The target is the addiction module toxin RelE, the toxic partner in a bacterial toxin-antitoxin pair.

Target sequence: MIEYSDNFLKEAKKLSKKYKLLKTDLKQAVNEILDNQDLGVYLGCDLYKKRVKNSSIPTGKSGGFRIIIYKQVEEKIILISIYSKNDKESLTDEELSELVNLHFNK

The binder is a nanobody, numbered sequentially along its chain rather than by an antibody scheme.

Starting sequence: QLQLVESGGGLVQAGGSLRLSCTASGFAKYMGWFRQGPGKEREFVASITVTMELTNYADSVKGRFTISRDNAKNTLYLQMNSLKSEDTAVYYCAAAQKGSTGSRDSPSVYDYWGKGTRVTVSS

Predicted structure:
């Protein structure tokens, strides 16, 4: 079971206006998470960063997407944020904590 | 007020298929299907985010059921294949217009509900 935070959906909608194949790329990323338990690189504090191919840019060009995933043991997988590497290199610990708190404190 | 009207229920043999439809009268952020069997609590079946079309399924239906939408018709579908007797239930369409911190498998995060359509799976 994967949950999509409101922040994640807002960011994805914004990116989908620029990157026309985003929906397809996200469907594949979700299948990788569900079928292969591929959450990407562990960041600490139950957070993971998953690299996602950007099919809307030429093959071999850098600038893929990153998805921030929150998962506690035996709990649901929550997609917290998505961004393009062209817009952002990484998120700070404070930004990550704020995104998790925003999702749970609504 | 958002109105939801389900259709497509009926009697079907085990192993058969049905397609449920739900027409919505307005915008929703996410929609889902729930079901309630005799003497049971309402349980989650599947959900979809409307704009990004990202889906979730209950474990009991994964691989057999497919949720989808026709955005032009504002209609939600549930394609049900390989039906089993335990799939017998009243199926409800649900929708939410606002964001929620709750899990989309919880009925409490959905603001609007249809009247339901009955599915009976015979052995």
């Amino acid at each position: 079971m994967i949950e999509y935070s409101d922040n994640f959906l807002k960011e994805a909608k914004k990116l989908s206006k620029k990157y026309k194949l985003l929906k397809t790329d996200l469907k594949q990323a979700v299948n990788e998470i569900l079928d292969n338990q591929d959450l990407g690189v562990y960041l600490g504090c139950d957070l993971y960063k998953k690299r996602v191919k950007n099919s809307s840019i030429p093959t071999g060009k850098s600038g893929g997407f990153r998805i921030i995933i929150y998962k506690q043991v035996e709990e649901k997988i929550i997609l917290i944020s998505i961004y393009s590497k062209n817009d952002k290199e990484s998120l700070t610990d404070e930004e990550l904590s704020e995104l998790v708190n925003l999702h749970f404190n609504k | 007020q958002l109105q939801l009207v389900e259709s497509g229920g009926g009697l079907v043999q085990a192993g058969g298929s049905l397609r449920l439809s739900c027409t919505a009268s307005g915008f929703a952020k996410y929609m889902g299907w729930f079901r309630q069997g005799p003497g049971k609590e309402r349980e989650f079946v599947a959900s979809i985010t409307v704009t990004m079309e990202l889906t979730n399924y209950a474990d009991s239906v994964k691989g057999r059921f497919t949720i989808s939408r026709d955005n032009a018709k504002n209609t939600l579908y549930l394609q049900m294949n390989s039906l089993k007797s335990e799939d017998t239930a009243v199926y409800y369409c649900a929708a939410a217009q606002k964001g929620s911190t709750g899990s989309r498998d919880s009925p409490s995060v959905y603001d609007y509900w249809g009247k339901g359509t009955r599915v009976t799976v015979s052995s």

The site centres on the target's N-terminal strand, I2 to Y4, and the helices that follow it. It combines a hydrophobic patch (Y4, L9, L26) with lysines (K13, K23, K27, K76) and acidic residues (E3, D6). All structures and outcomes here are predicted by a model, and real binding may differ. The starting nanobody is the baseline until a design improves on it, and every swap is in the binder.

Design 1 makes the swaps L54->T and S103->E. In the baseline, L54 rests against target Y4 and L26, and S103 hydrogen-bonds to target E3 and K76. The modelled interaction gets much weaker, and the nanobody has no reliable placement. Threonine may cover the hydrophobic patch poorly, and glutamate may repel E3, but the two effects cannot be separated.

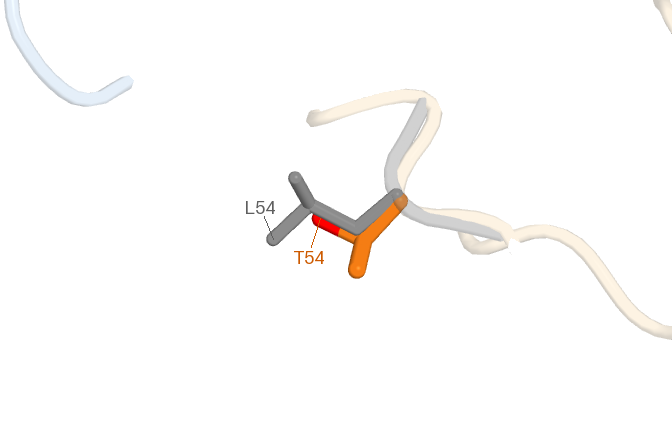
L54->T with the old binder laid onto the new pose, the old side chain gray and the new one orange; target residues, blue in these close-ups, are too distant to appear. These views use one predicted model apiece and draw its polar contacts as dashes; the text follows the consensus of the predictions, so the two can differ.

Design 2 tries M52->S alone. M52 lies among the target's helical residues A12, S16, L22 and K23. By the model, this nanobody is far less likely to bind, and its position is uncertain. The long, flexible methionine probably fills a space that a small polar side chain leaves empty.

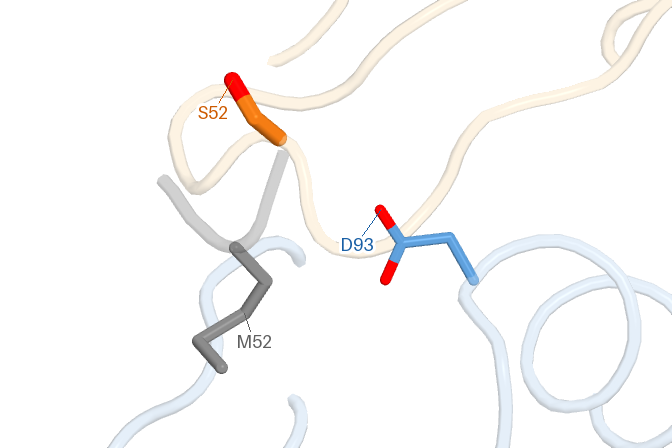
M52->S near target D93, with the old binder laid onto the new pose.

Design 3 pairs T55->N with D105->L. T55 only grazes target Y4, while D105 touches target M1 and forms a salt bridge with K76, close to the like-charged E3. The modelled interface deteriorates sharply, leaving no trustworthy contacts. Losing the salt bridge may cost more than relieving the repulsion gains, though T55->N could also contribute.

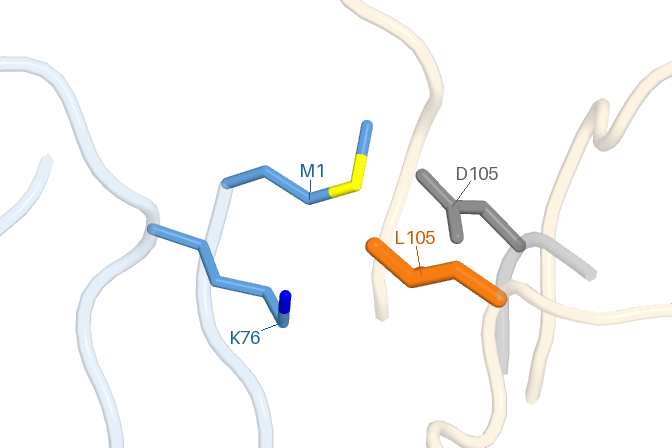
D105->L with target M1 and K76.

Design 4 carries N56->I and G99->Q. N56 sits against target M1 and hydrogen-bonds to the backbone of I2; G99 makes faint contact with target D6 and K106. Binding becomes much less likely in the model, which finds no convincing arrangement. Isoleucine's side chain cannot supply that hydrogen bond, and replacing glycine may restrict the loop.

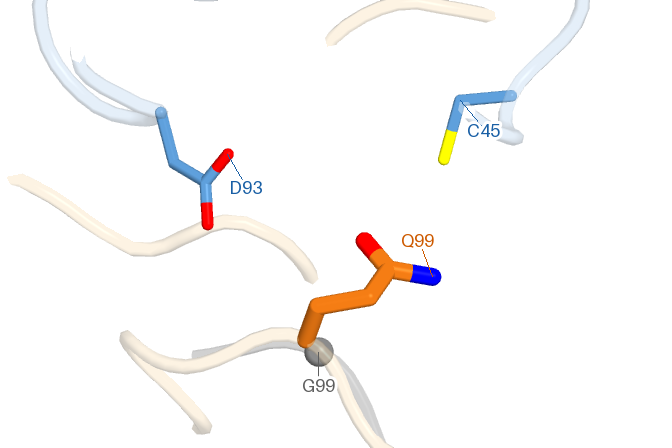
G99->Q near target C45 and D93, with the old binder superposed on the new pose.

Design 5 combines M52->N and T101->W. M52 is the methionine lying against the target's helices, and T101 leans on target K106. The modelled interaction weakens greatly, and the pose is unreliable. A shorter polar residue at 52 could explain this, as in design 2, so tryptophan's own effect is unknown.

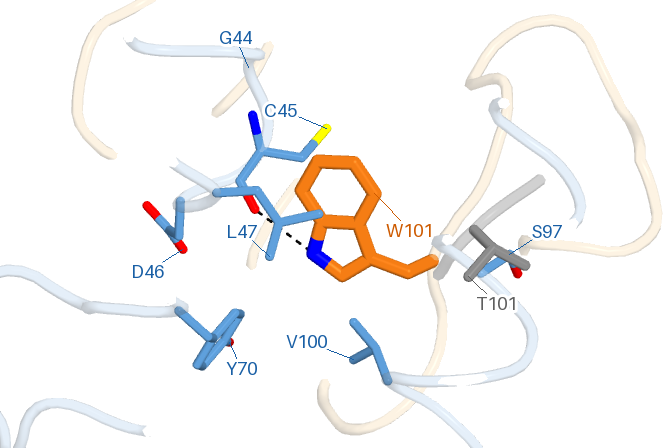
T101->W among target residues including C45, L47, Y70 and V100, with the old binder laid onto the new pose.

Design 6 makes N56->L and T101->Q, changing the residues that meet target M1 and I2, and target K106, respectively. It is far less likely to bind, by the model, with no dependable pose. Leucine is close to asparagine in size but lacks its amide, which points tentatively to the lost bond to I2.

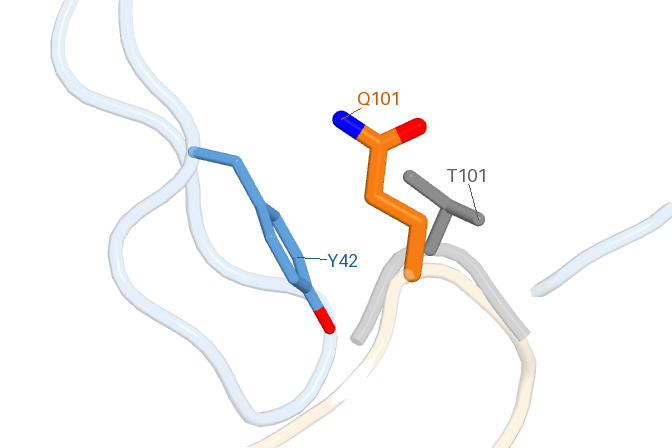
T101->Q near target Y42, with the old binder superposed on the new pose.

Design 7 joins N56->F to R104->L. N56 holds the target's I2 backbone, while R104 forms salt bridges with target E3 and D6 and bonds to E3 through its own backbone. The modelled interface deteriorates severely, and no clear binding mode emerges. Putting two hydrophobic side chains where polar partners lie is a plausible cause.

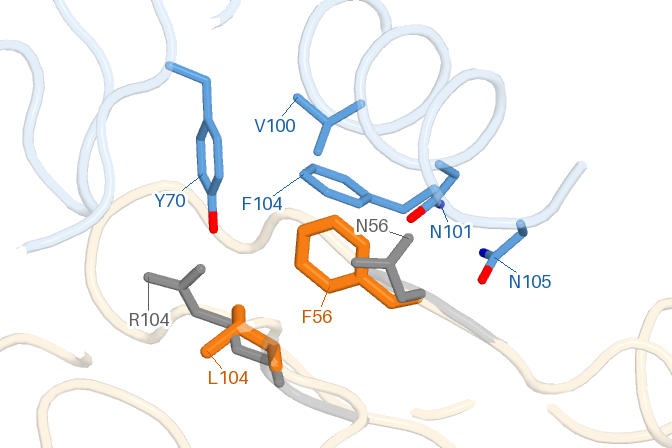
N56->F and R104->L with target Y70, V100, N101, F104 and N105, the old binder laid onto the new pose.

Design 8 tests T51->V and S103->N. T51 touches target K13 and bonds through its backbone to K23; S103 bonds to target E3 and K76. The modelled interaction gets weaker. The placement is too uncertain for contacts to explain why these modest swaps hurt.

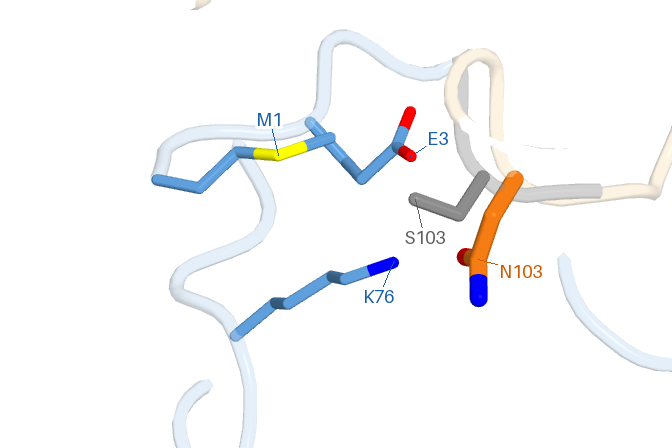
S103->N with target M1, E3 and K76.

Design 9 makes T51->D and E53->D. T51 lies against target K13, and E53 forms salt bridges with target K23 and K27. The modelled interaction gets stronger, and both swaps enter the baseline. D51 adds a salt bridge to K13 and keeps the backbone bond to K23, while the shorter D53 pairs only with K23. An extra negative charge probably suits this lysine-rich face, although neither swap is tested alone.

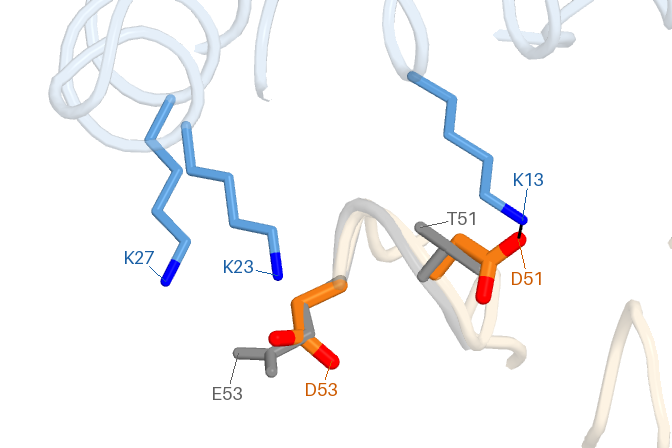
T51->D and E53->D with target K13, K23 and K27.

Design 10 tries L54->F and R104->H. L54 contacts target Y4 and L26. In this baseline, R104 holds target E3 by a salt bridge and a backbone hydrogen bond, and also bonds to the backbone of Y4. The design is less likely to bind, by the model. F54 additionally reaches target F8 and L9, but H104 only brushes Y4, and binder M52 leaves target L22. The lost polar bonds may outweigh the wider hydrophobic contact, or the ring itself may fit poorly.

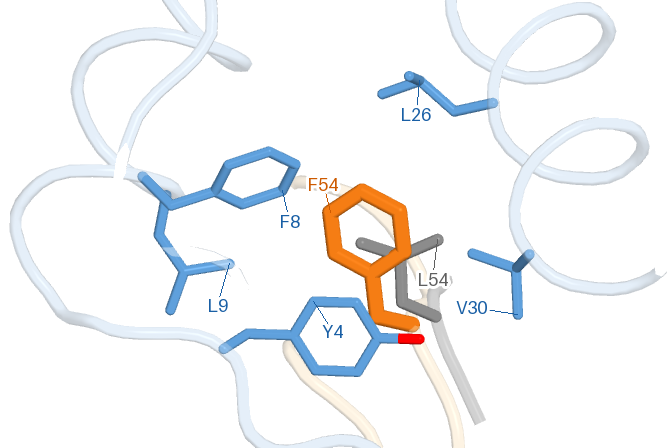
L54->F with target Y4, F8, L9, L26 and V30.

Design 11 combines T101->G and V109->D. T101 now rests on target F104 and K106, and V109 has no consistent contact with the target. The modelled interface improves, so both swaps are kept. The G101 backbone and binder S100 each bond to target D6, and the backbones of binder T55 and G102 bond to target Y4. In exchange, binder R104 releases target E3, and binder T49 draws away from target L9. Glycine's flexibility plausibly lets the loop settle along the target's strand. D109 makes no lasting contact, but an indirect contribution remains possible.

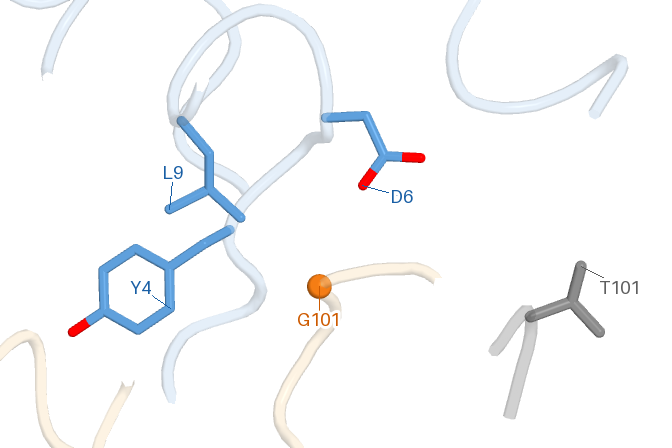
T101->G with target Y4, D6 and L9, the old binder superposed on the new pose.

Design 12 makes the single swap T49->I, where threonine now only skims target L9. The nanobody is more likely to bind, by the model, and becomes the baseline. I49 presses against target Y4 and L9, probably because a larger, nonpolar side chain better covers this patch. Salt bridges also appear from binder D53 to target K27 and from binder K62 to target D35. Binder M52 loses target S16, and binder T55 loses its bond to Y4.

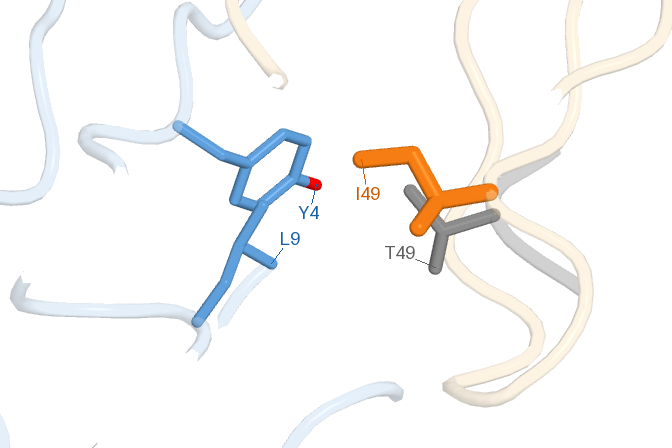
T49->I with target Y4 and L9.

Design 13 tests N56->V alone. N56 still touches target M1 and bonds to the I2 backbone. The modelled interaction gets weaker. V56 contacts target M1 and Y4, and binder T55 regains its bond to Y4, but the bond to I2 is gone. Hydrophobic contact seems a poor substitute for the amide, consistent with the designs carrying isoleucine, leucine or phenylalanine here.

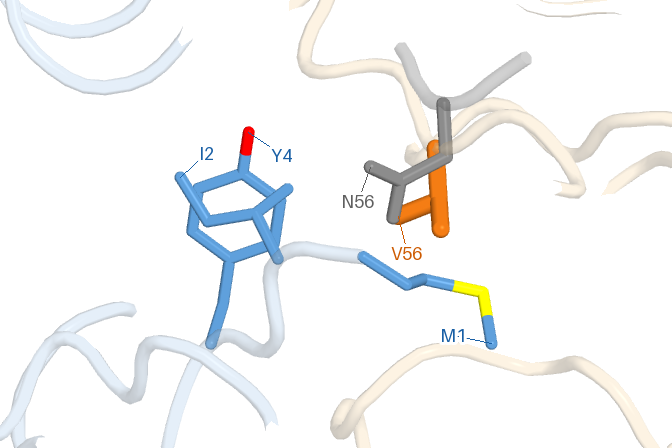
N56->V with target M1, I2 and Y4.

Design 14 pairs M52->L with L54->F. M52 now lies against target A12, K13 and K23, and L54 against target Y4 and L26. The modelled interface deteriorates greatly. L52 retains only A12, while F54 again adds F8 and L9. Binder S103 picks up target M1, but the salt bridges to target K27 and D35 disappear. Branched leucine may lack methionine's reach, and the larger ring may shift the binder away from its charged partners.

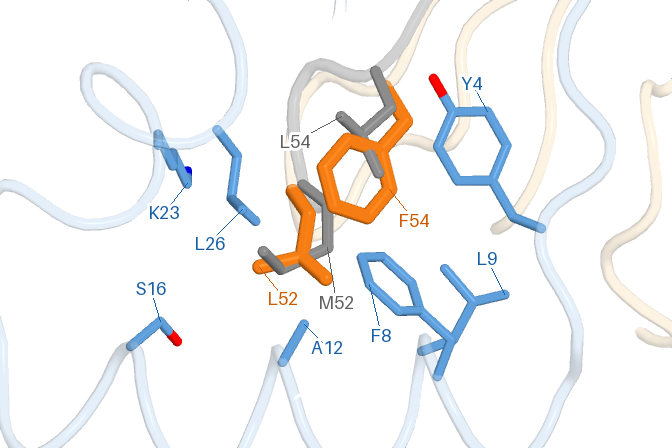
M52->L and L54->F with target Y4, F8, L9, A12, S16, K23 and L26.

Design 15 carries N56->H and S103->A. N56 meets target M1 and I2, and S103 hydrogen-bonds to target K76. By the model, binding is much less likely. H56 turns to target Y4, touching it and forming a hydrogen bond, and A103 touches target M1. Binder F44 loses M1, and binder S100 and G101 both lose target D6. Removing the bonds to I2 and K76 together may unsettle the surrounding network.

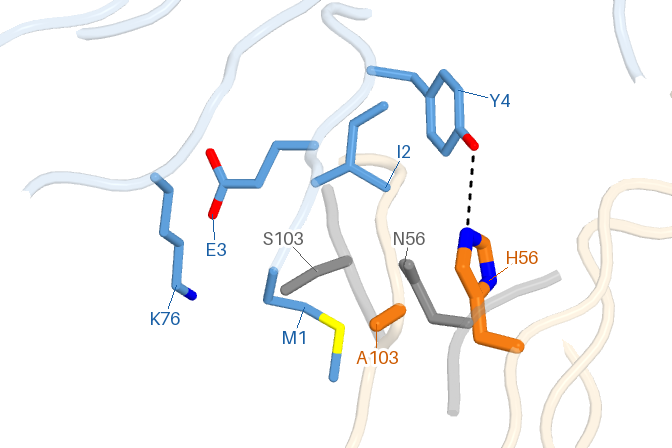
N56->H and S103->A with target M1, I2, E3, Y4 and K76.

Design 16 makes G101->K and S103->W. The G101 backbone bonds to target D6, and S103 bonds to target K76. The modelled interaction gets far weaker, with no credible placement. The loop probably cannot keep its fit with two large side chains, though either swap might be responsible.

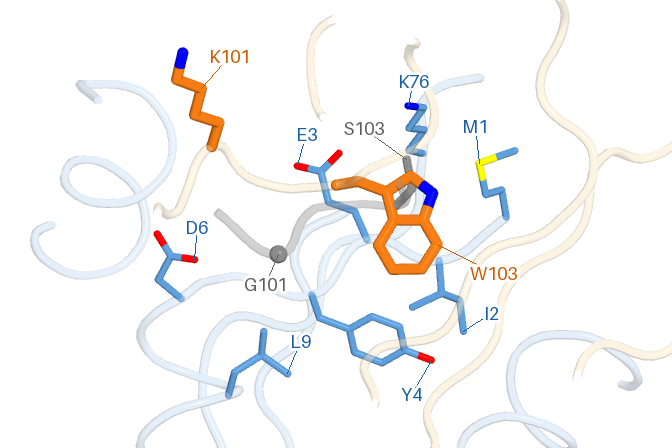
G101->K and S103->W with target M1, I2, E3, Y4, D6, L9 and K76.

The best overall is design 12, which carries T49->I, T51->D, E53->D, T101->G and V109->D. By the model, it is far more likely to bind than the starting nanobody, and its interface is predicted with confidence.

Final sequence: QLQLVESGGGLVQAGGSLRLSCTASGFAKYMGWFRQGPGKEREFVASIIVDMDLTNYADSVKGRFTISRDNAKNTLYLQMNSLKSEDTAVYYCAAAQKGSGGSRDSPSDYDYWGKGTRVTVSS

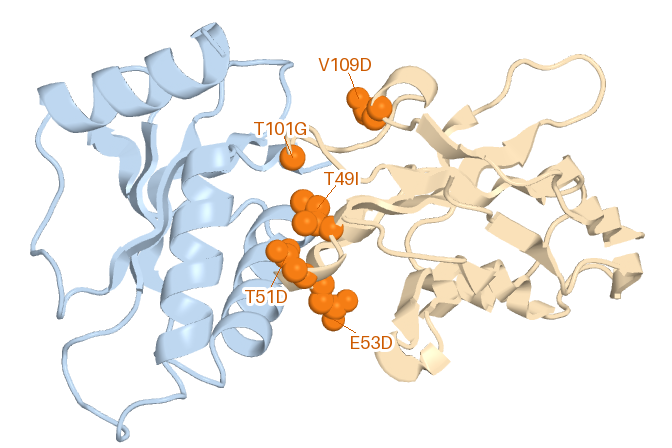
The whole final complex, with the target pale blue, the binder pale orange and side chains that differ from the start as orange spheres.

The predictions favor a binder with aliphatic I49 and L54 over the target's Y4, L9 and L26, and a long, flexible M52 against target A12, K13 and K23. Beside this core they favor acidic residues, with binder D51, D53 and D105 facing target K13, K27 and K76. Near the target's N-terminus they favor hydrogen bonds: the binder's N56 amide to the I2 backbone, and its small loop residues S100, G101, G102 and S103 to target Y4, D6 and K76. The clearest things to avoid are a small polar residue at binder position 52 and a hydrophobic one at 56. On the evidence of paired swaps only, the predictions also disfavor phenylalanine or threonine at 54, bulk at 101, and replacing S103, R104 or D105.